# A nanobody against a plant transmembrane protein 256 homolog

The target was a homolog of transmembrane protein 256 from a flowering plant (Magnoliopsida), and the sequence used may be only one domain of it.

Target sequence: MGNCVRSNLRDLGGRRSMDPRIWHKVAAVSGMAALGLGTYGAHVFKPENPSYKQVWQTASLYHLVHTAALVSAPSTKYPNIFGGLLTAGIVAFSGTCYMVALREDRKFSTLAPFGGFAFIAAWTTLLF

Starting nanobody: QVQLVESGGGLVQAGGSLRLSCAASGLTLSGYYTGWFRQAPGKEREFVAAIDTNGDIDYADSVKGRFTISRDNSKNTQYLQMNSLKPEDTAVYYCAALRPNPFYPTGEFDYWGQGTQVTVSS

Predicted complex (target, then binder):
């Protein structure tokens, strides 16, 4: 029973779902990065315009919050959609905001809203 | 419709004091990241002092201990008290305000006043 049924499920279209436990590993890497970047922002980052400290703090907040959510992705109904959208949001929103703060140049902030929409889409998947 | 109007500039001897005022209309300063910048002739605009949305204050190193930024929310007015003025403080001083936008964070100030001239003679 086990081998035949499992083989058939795995062979459906050749498109195997990723093991949802990978989102624990992604969350672990993201969490370590968030702590490192948070420490850098608190102790080392000294922009010429101090308003960019707020940009960094926003990036760090969203990075940490969505990393914590990413830990729970394997327990959700759609773990690869939830985890993938959270990860895309972290890279696009927090990554862009970190870059904006470092460069002190708002041109790099044009990608941040797309990251924000990825986060919204991720949270929306929990309604289904 | 948003206006920031600076006043209080002028000529002062080195070691003297001035107080700059920035009256705002069309926005409420307490909800904004607000501050002062200055620009000497032929130089880039540089940061002087700011109050963030939480009320925390930052100063440029060159003015720490000499300048004090404050805000009177009942008058919707920001102040810069400049003491122990030096000839190198001579510049046009601008009031500025930044509306926080968590969806599109930039750090660049959105609103600027016309500026007020401060001249410190030696």
């Amino acid at each position: 029973m086990g081998n035949c049924v499992r083989s058939n499920l795995r062979d459906l279209g050749g498109r195997r779902s990723m093991d949802p436990r990978i989102w624990h590993k992604v969350a672990a890497v993201s969490g370590m990065a968030a702590l490192g970047l948070g420490t850098y922002g608190a102790h080392v980052f000294k922009p010429e315009n101090p308003s960019y400290k707020q940009v960094w703090q926003t990036a760090s907040l969203y990075h940490l919050v969505h990393t914590a959510a990413l830990v729970s992705a394997p327990s959700t109904k759609y773990p690869n959609i939830f985890g993938g959208l959270l990860t895309a949001g972290i890279v696009a929103f927090s990554g862009t905001c970190y870059m904006v703060a470092l460069r002190e140049d708002r041109k790099f902030s044009t990608l941040a809203p797309f990251g924000g929409f990825a986060f919204i889409a991720a949270w929306t998947t929990l309604l289904f | 419709q948003v206006q920031l109007v600076e006043s209080g500039g002028g000529l002062v001897q080195a070691g003297g004091s001035l107080r700059l005022s920035c009256a705002a209309s069309g926005l409420t300063l307490s909800g904004y990241y607000t501050g002062w910048f200055r620009q000497a002739p032929g130089k880039e605009r540089e940061f002087v002092a700011a109050i963030d949305t939480n009320g925390d204050i930052d100063y440029a190193d060159s003015v720490k201990g000499r300048f004090t930024i404050s805000r009177d929310n009942s008058k919707n007015t920001q102040y810069l008290q400049m003491n122990s003025l030096k000839p190198e403080d001579t510049a046009v001083y601008y009031c500025a305000a930044l509306r926080p936008n968590p969806f599109y964070p930039t750090g660049e100030f959105d609103y600027w006043g016309q500026g007020t001239q401060v001249t410190v003679s030696s």

The site was mostly helical. It included a short loop at target E48 and N49, the helix from P50 to Y62, and helical positions between F93 and I120. Residues were numbered sequentially along each chain, without an antibody numbering scheme.

Every structure and outcome here reflects a prediction model's reading of the interface, and none was measured in a lab. Each round applied one or more swaps to the baseline, the best design up to that point. The first baseline was the starting nanobody, which the model could not place on the target with confidence.

## Position 108 and its surroundings

Round 1 paired D52→E in the binder's CDR2 with E108→L in CDR3, and the variant ranked worse. One swap lengthened an acidic side chain, and the other replaced an acid with a hydrophobic group. Neither design had a reliable pose, so contacts could not explain the difference. The starting sequence remained the baseline.

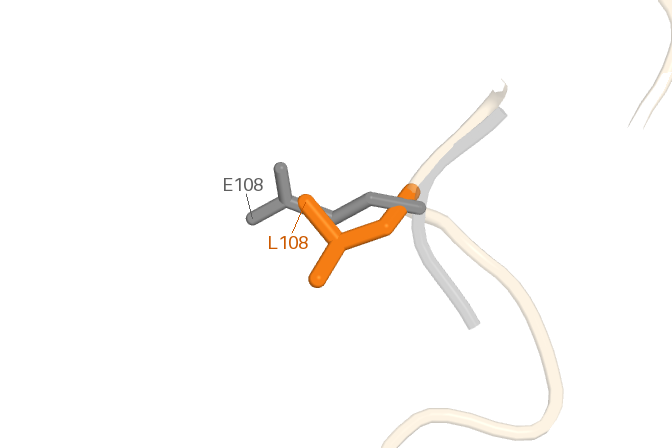
E108→L, with the old binder laid onto the new pose, the old side chain gray and the new one orange; target residues, blue in these close-ups, are too distant to appear here. Only one of the repeated predictions is pictured each time, with dashes for its possible hydrogen bonds; a bond that most other predictions lack is treated as absent in the text.

In round 2, E108→G alone ranked far better. A well-defined complex appeared, in which the backbone of binder G108 hydrogen-bonded to target S51 and Y52. Glycine has no side chain and allows unusual backbone angles, so it probably let the loop approach this helix more closely than glutamate could. This design became the baseline.

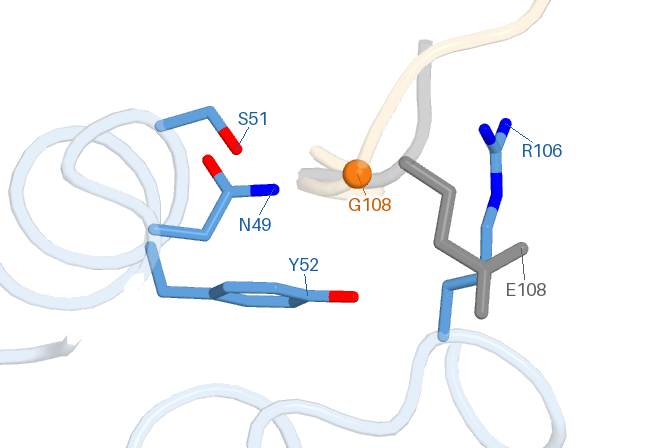
E108→G beside target N49, S51, Y52 and R106.

Round 3 tried G107→N, the next residue along in CDR3, which was predicted to diminish binding sharply. Binder G107 had only grazed target S51, Y52, V55 and R106, yet with asparagine the model could no longer settle on a pose. Those light contacts may have marked a narrow gap with little room for a side chain. The swap was dropped.

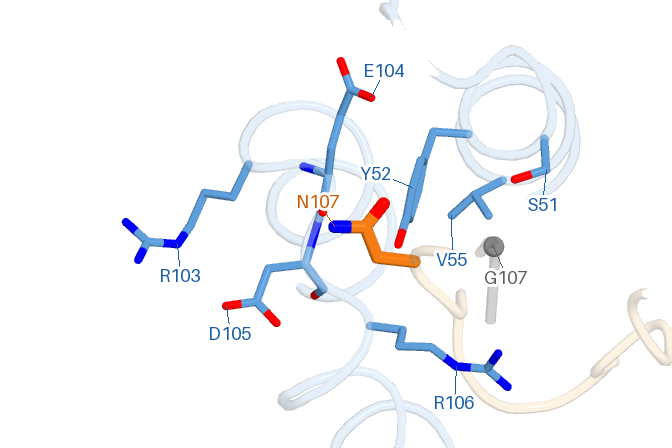
G107→N laid onto the baseline pose, among target residues including S51, Y52, V55 and R106.

## CDR1 and the middle of CDR3

Round 4 combined Y33→E in CDR1 with P105→G in CDR3, leaving the design much less likely to bind, by the model. Binder Y33 had hydrogen-bonded to the backbone of target P50 and rested against S51 and Q54. Binder P105 had sat on a largely nonpolar patch of target V55, F93 and C97. Both rings went at once, so the loss of a reliable pose could not be assigned to either. Neither swap was kept.

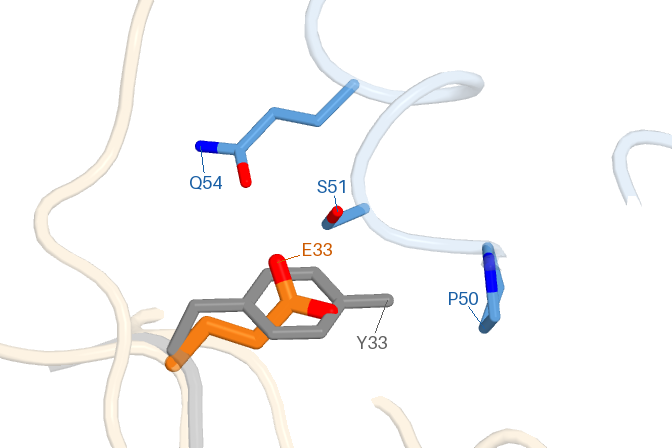
Y33→E laid onto the baseline pose, next to target P50, S51 and Q54.

P105→Y and G108→T, tested together in round 5, ranked far worse. The pose became uncertain, leaving no dependable counterpart to the proline's packing or the glycine's backbone bonds to target S51 and Y52. Tyrosine may have been too large for the proline's place, or branched threonine may have obstructed the helix. The baseline stayed as it was.

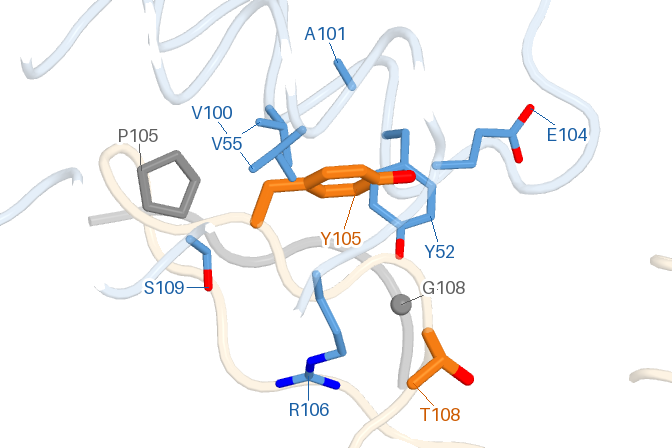
P105→Y and G108→T laid onto the baseline pose, with target residues including Y52, V55, V100 and R106.

For round 6, the swaps were Y33→V and P105→R, and predicted binding fell steeply. The model found no convincing placement. Valine offered less surface than the tyrosine that had met target P50, S51 and Q54, while arginine brought a long, charged chain to the nonpolar patch. Either could have been responsible, and both were discarded.

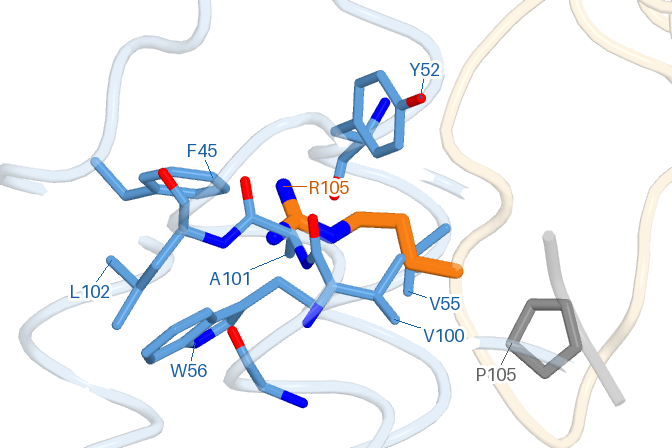
P105→R laid onto the baseline pose, near target residues including Y52, V55, W56 and V100.

## CDR3 positions 105 to 107

Round 7 made the swap G107→M, which ranked far worse. The glycine's glancing contacts with target S51, Y52, V55 and R106 gave way to an unresolved pose. Polar asparagine and flexible, nonpolar methionine had now fared alike, suggesting that space or backbone shape mattered more here than polarity. G107 stayed.

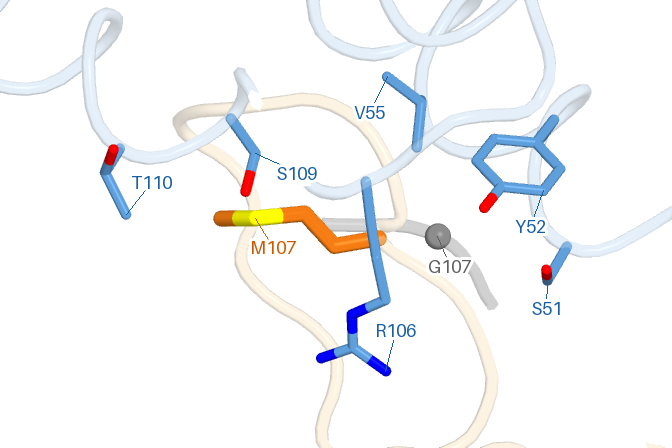
G107→M laid onto the baseline pose, among target residues including S51, Y52, V55 and R106.

With T106→S in round 8, the model judged the design far less likely to bind. Binder T106 had hydrogen-bonded to target R106 and lain against both that arginine and S109. Serine kept the hydroxyl and lacked only a methyl group, but the complex was no longer predicted with confidence. The methyl may have supplied packing or held the hydroxyl in position. Threonine was retained.

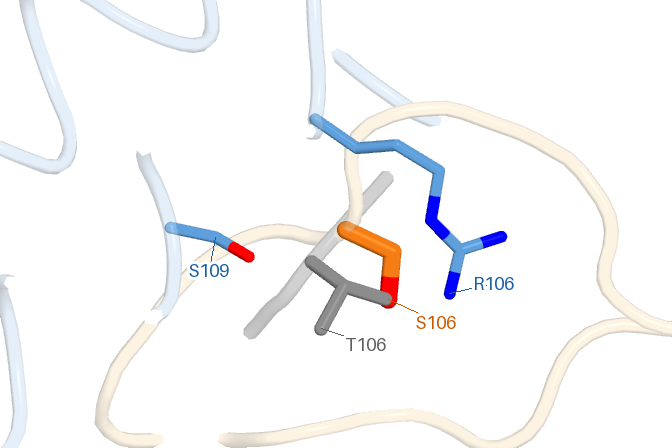
T106→S laid onto the baseline pose, beside target R106 and S109.

Round 9 tested P105→G by itself, and it was predicted to diminish binding greatly. The ring that had met target V55, F93 and C97 was gone, and so was any reliable pose. Proline both provides nonpolar surface and restricts the backbone, and glycine probably gave up both benefits. This swap alone could therefore have accounted for round 4, leaving the effect of Y33→E unknown. The baseline kept P105.

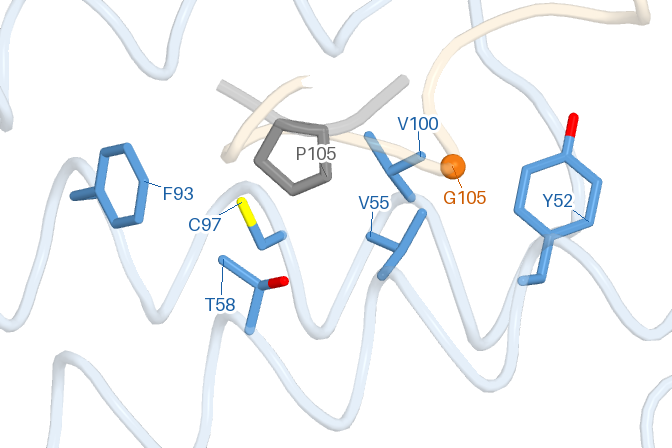
P105→G laid onto the baseline pose, facing target residues including V55, T58, F93 and C97.

## CDR1 and CDR2 near target Q54

Round 10 brought together Y33→F in CDR1 and N54→Y in CDR2, and the pair ranked better. Without its hydroxyl, binder residue 33 lost the hydrogen bond to the backbone of target P50, but the ring now lay against P50 as well as S51 and Q54. Binder N54 had made no consistent contact, whereas tyrosine there brushed target Q54.

The hydrogen bond was evidently dispensable in this combination. The gain might have come from closer aromatic packing, the new tyrosine or both. The two swaps entered the baseline together.

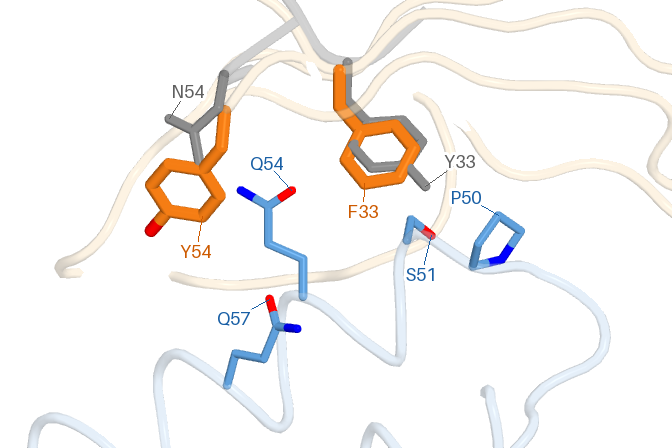
Y33→F and N54→Y with target P50, S51, Q54 and Q57.

## CDR3 positions 105 to 110

In round 11, P105→V made the design much less likely to bind, by the model. Valine is nonpolar and close to proline in size, so it might have suited target V55, F93 and C97, but no dependable pose emerged. Together with the glycine result, this suggested that the ring's shape or its hold on the backbone mattered beyond hydrophobicity. The swap was set aside.

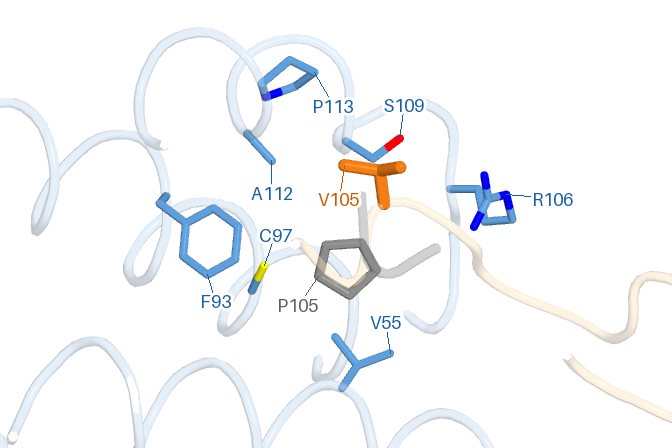
P105→V with target residues including V55, F93, C97 and P113.

The swap in round 12 was D110→T, and it ranked far worse. Binder D110 had formed a salt bridge with target R106. Neutral threonine could not supply the opposing charge, and the model lost confidence in the complex. The charge pair probably helped anchor this end of CDR3, and D110 was kept.

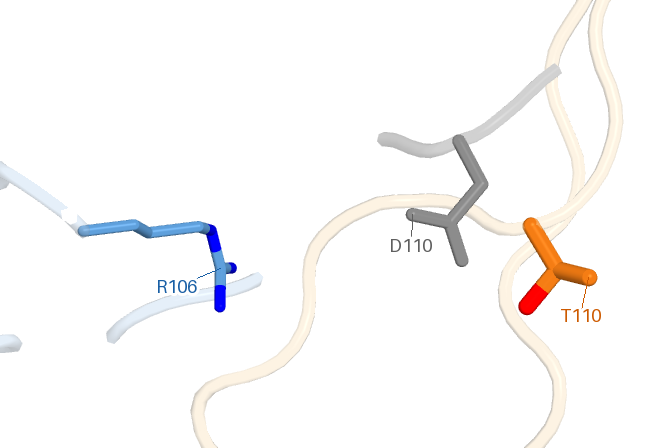
D110→T beside target R106.

Round 13 introduced F109→N, with a large predicted drop in binding. The ring of binder F109 had leaned on target N49 and S51, while its backbone hydrogen-bonded to target R106. Asparagine could in principle have made that backbone bond, so the uncertain pose more likely reflected the missing aromatic bulk, which may also have supported the loop. Phenylalanine remained.

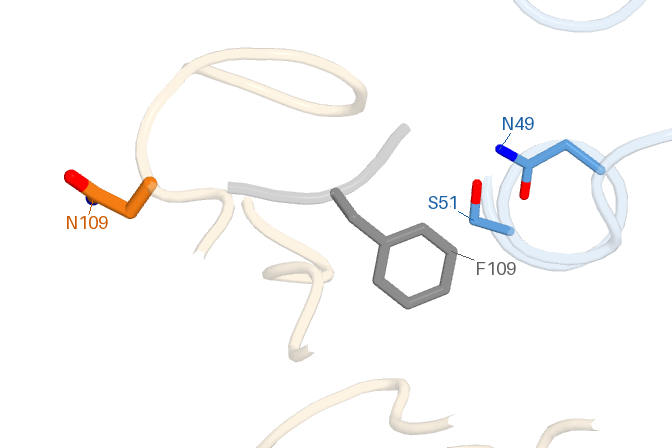
F109→N laid onto the baseline pose, next to target N49 and S51.

T106→F followed in round 14 and ranked far worse. It removed the hydroxyl available for bonding to target R106 and put a large ring where threonine had fitted against R106 and S109. The model could not place the variant reliably. Crowding and the lost bond were both plausible causes, and the baseline was unchanged.

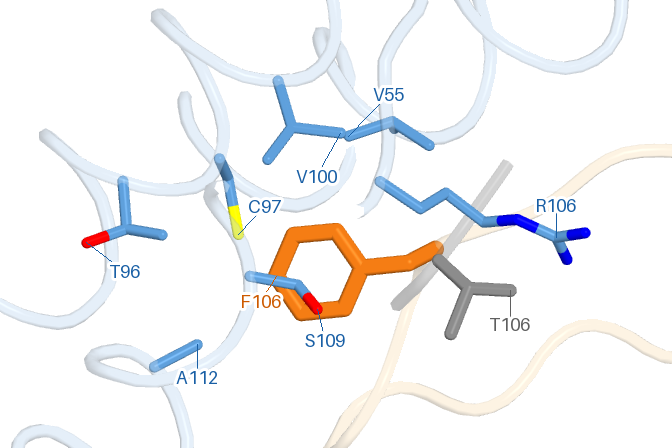
T106→F among target residues including V55, C97, R106 and S109.

Round 15 repeated T106→S, now on the baseline carrying F33 and Y54, and the model rated it far less likely to bind. As in round 8, threonine's hydrogen bond and packing around target R106 and S109 gave way to an uncertain pose. With both a smaller and a larger replacement faring poorly, the position seemed to need threonine's particular shape, and T106 stayed.

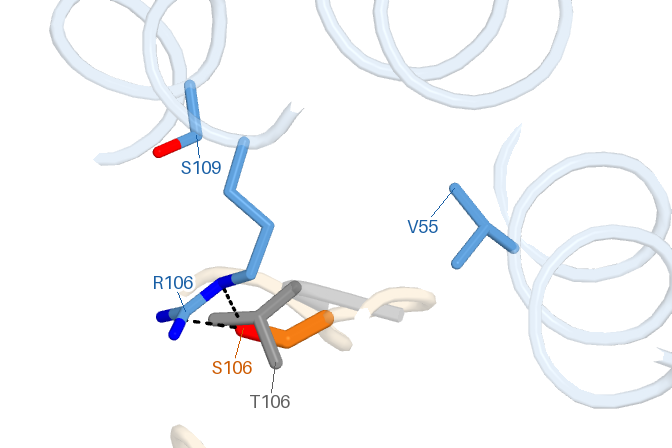
T106→S near target V55, R106 and S109.

## CDR3 along the target's R106 helix

Round 16 tried Y104→F, which ranked worse. Binder Y104 had lain across target S109, T110 and P113, but phenylalanine reached only P113. The neighboring binder F103 also lost its contacts with target P113 and F117. Although tyrosine had shown no hydrogen bond, its polar tip may have helped seat this stretch of the loop against the serine and threonine. The swap was not adopted.

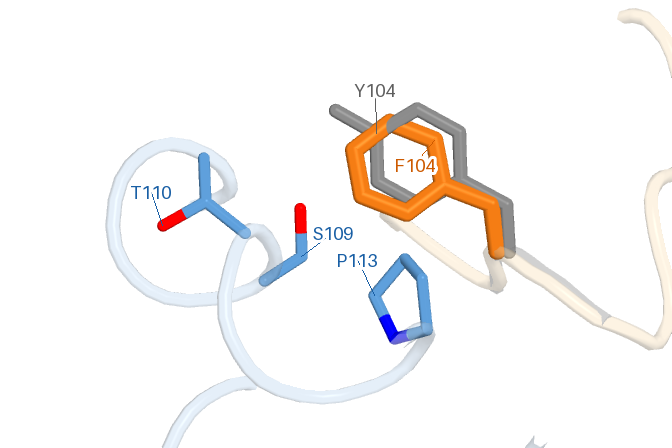
Y104→F beside target S109, T110 and P113.

In round 17, G107→D with G108→R was predicted to diminish binding severely. In this baseline, the backbone of binder G107 hydrogen-bonded to target R106, and that of G108 to target S51. With charged side chains at both positions, no trustworthy pose remained. The swaps could not be separated, though the result fitted the earlier signs that this turn had little spare room. Both glycines were kept.

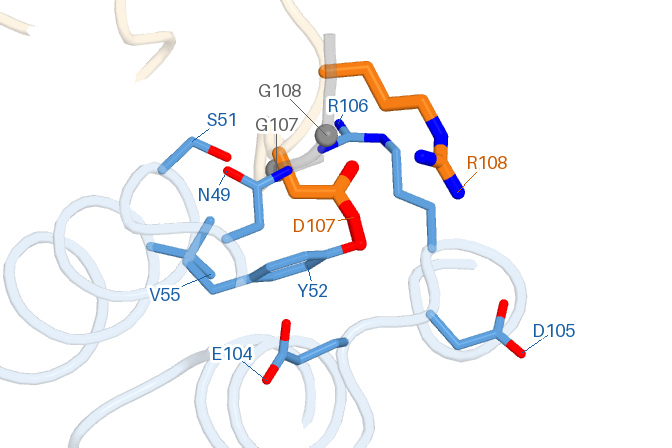
G107→D and G108→R among target residues including S51, Y52, D105 and R106.

Round 18 tested Y104→Q, and it was predicted to boost binding. Glutamine gave up tyrosine's contact with target T110, kept the packing against S109 and P113, and added a hydrogen bond to S109. An aromatic ring was thus unnecessary here. Across tyrosine, phenylalanine and glutamine, the pattern suggested a preference for a polar tip, with the flexible amide better placed to reach the serine. Q104 was carried forward.

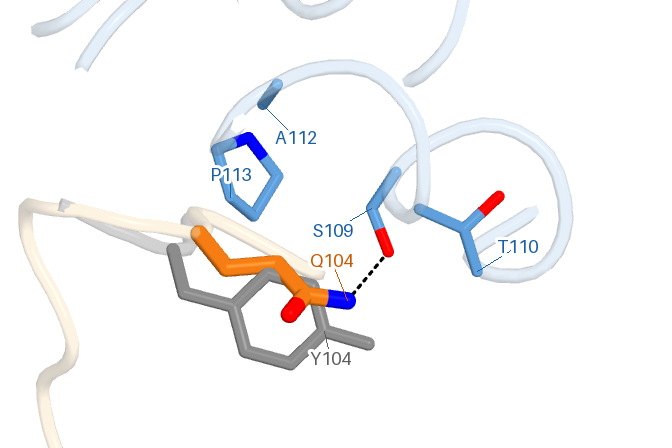
Y104→Q with target S109, T110, A112 and P113.

## The whole interface

The best design overall came from round 18 and carried Y33→F, N54→Y, Y104→Q and E108→G. It ranked far better than the start, and its interface was predicted with confidence.

Final nanobody: QVQLVESGGGLVQAGGSLRLSCAASGLTLSGYFTGWFRQAPGKEREFVAAIDTYGDIDYADSVKGRFTISRDNSKNTQYLQMNSLKPEDTAVYYCAALRPNPFQPTGGFDYWGQGTQVTVSS

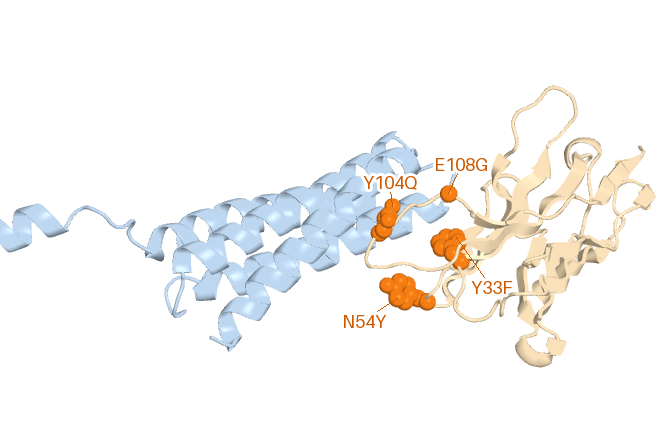
The final complex, with the target pale blue, the binder pale orange and the side chains that differ from the start shown as orange spheres.

The predictions favored an interface carried mainly by binder residues 103 to 110 in CDR3. F103, never swapped, provided a hydrophobic ring against target P113, G116, F117 and I120. Position 104 did best with a polar side chain bonding to target S109, and position 105 with proline against target V55, T58, F93 and C97.

Target R106 was the polar hub, engaging binder T106, the backbones of G107 and F109, and the negative charge of D110. Glycine at binder 108 brought the backbone to target S51 and Y52, while the ring of F109 covered target N49 and S51.

Outside CDR3, the model favored F33 against target P50, S51 and Q54, a gain seen only together with binder Y54. The untested binder T53 hydrogen-bonded to target Q54, and framework F37 and F47 met target N49 and P50, respectively.

By these predictions, the changes to avoid were side chains at binder 107 or 108, replacement of P105 or T106 even by similar residues, and loss of the ring at 109, the charge at 110 or the polar tip at 104.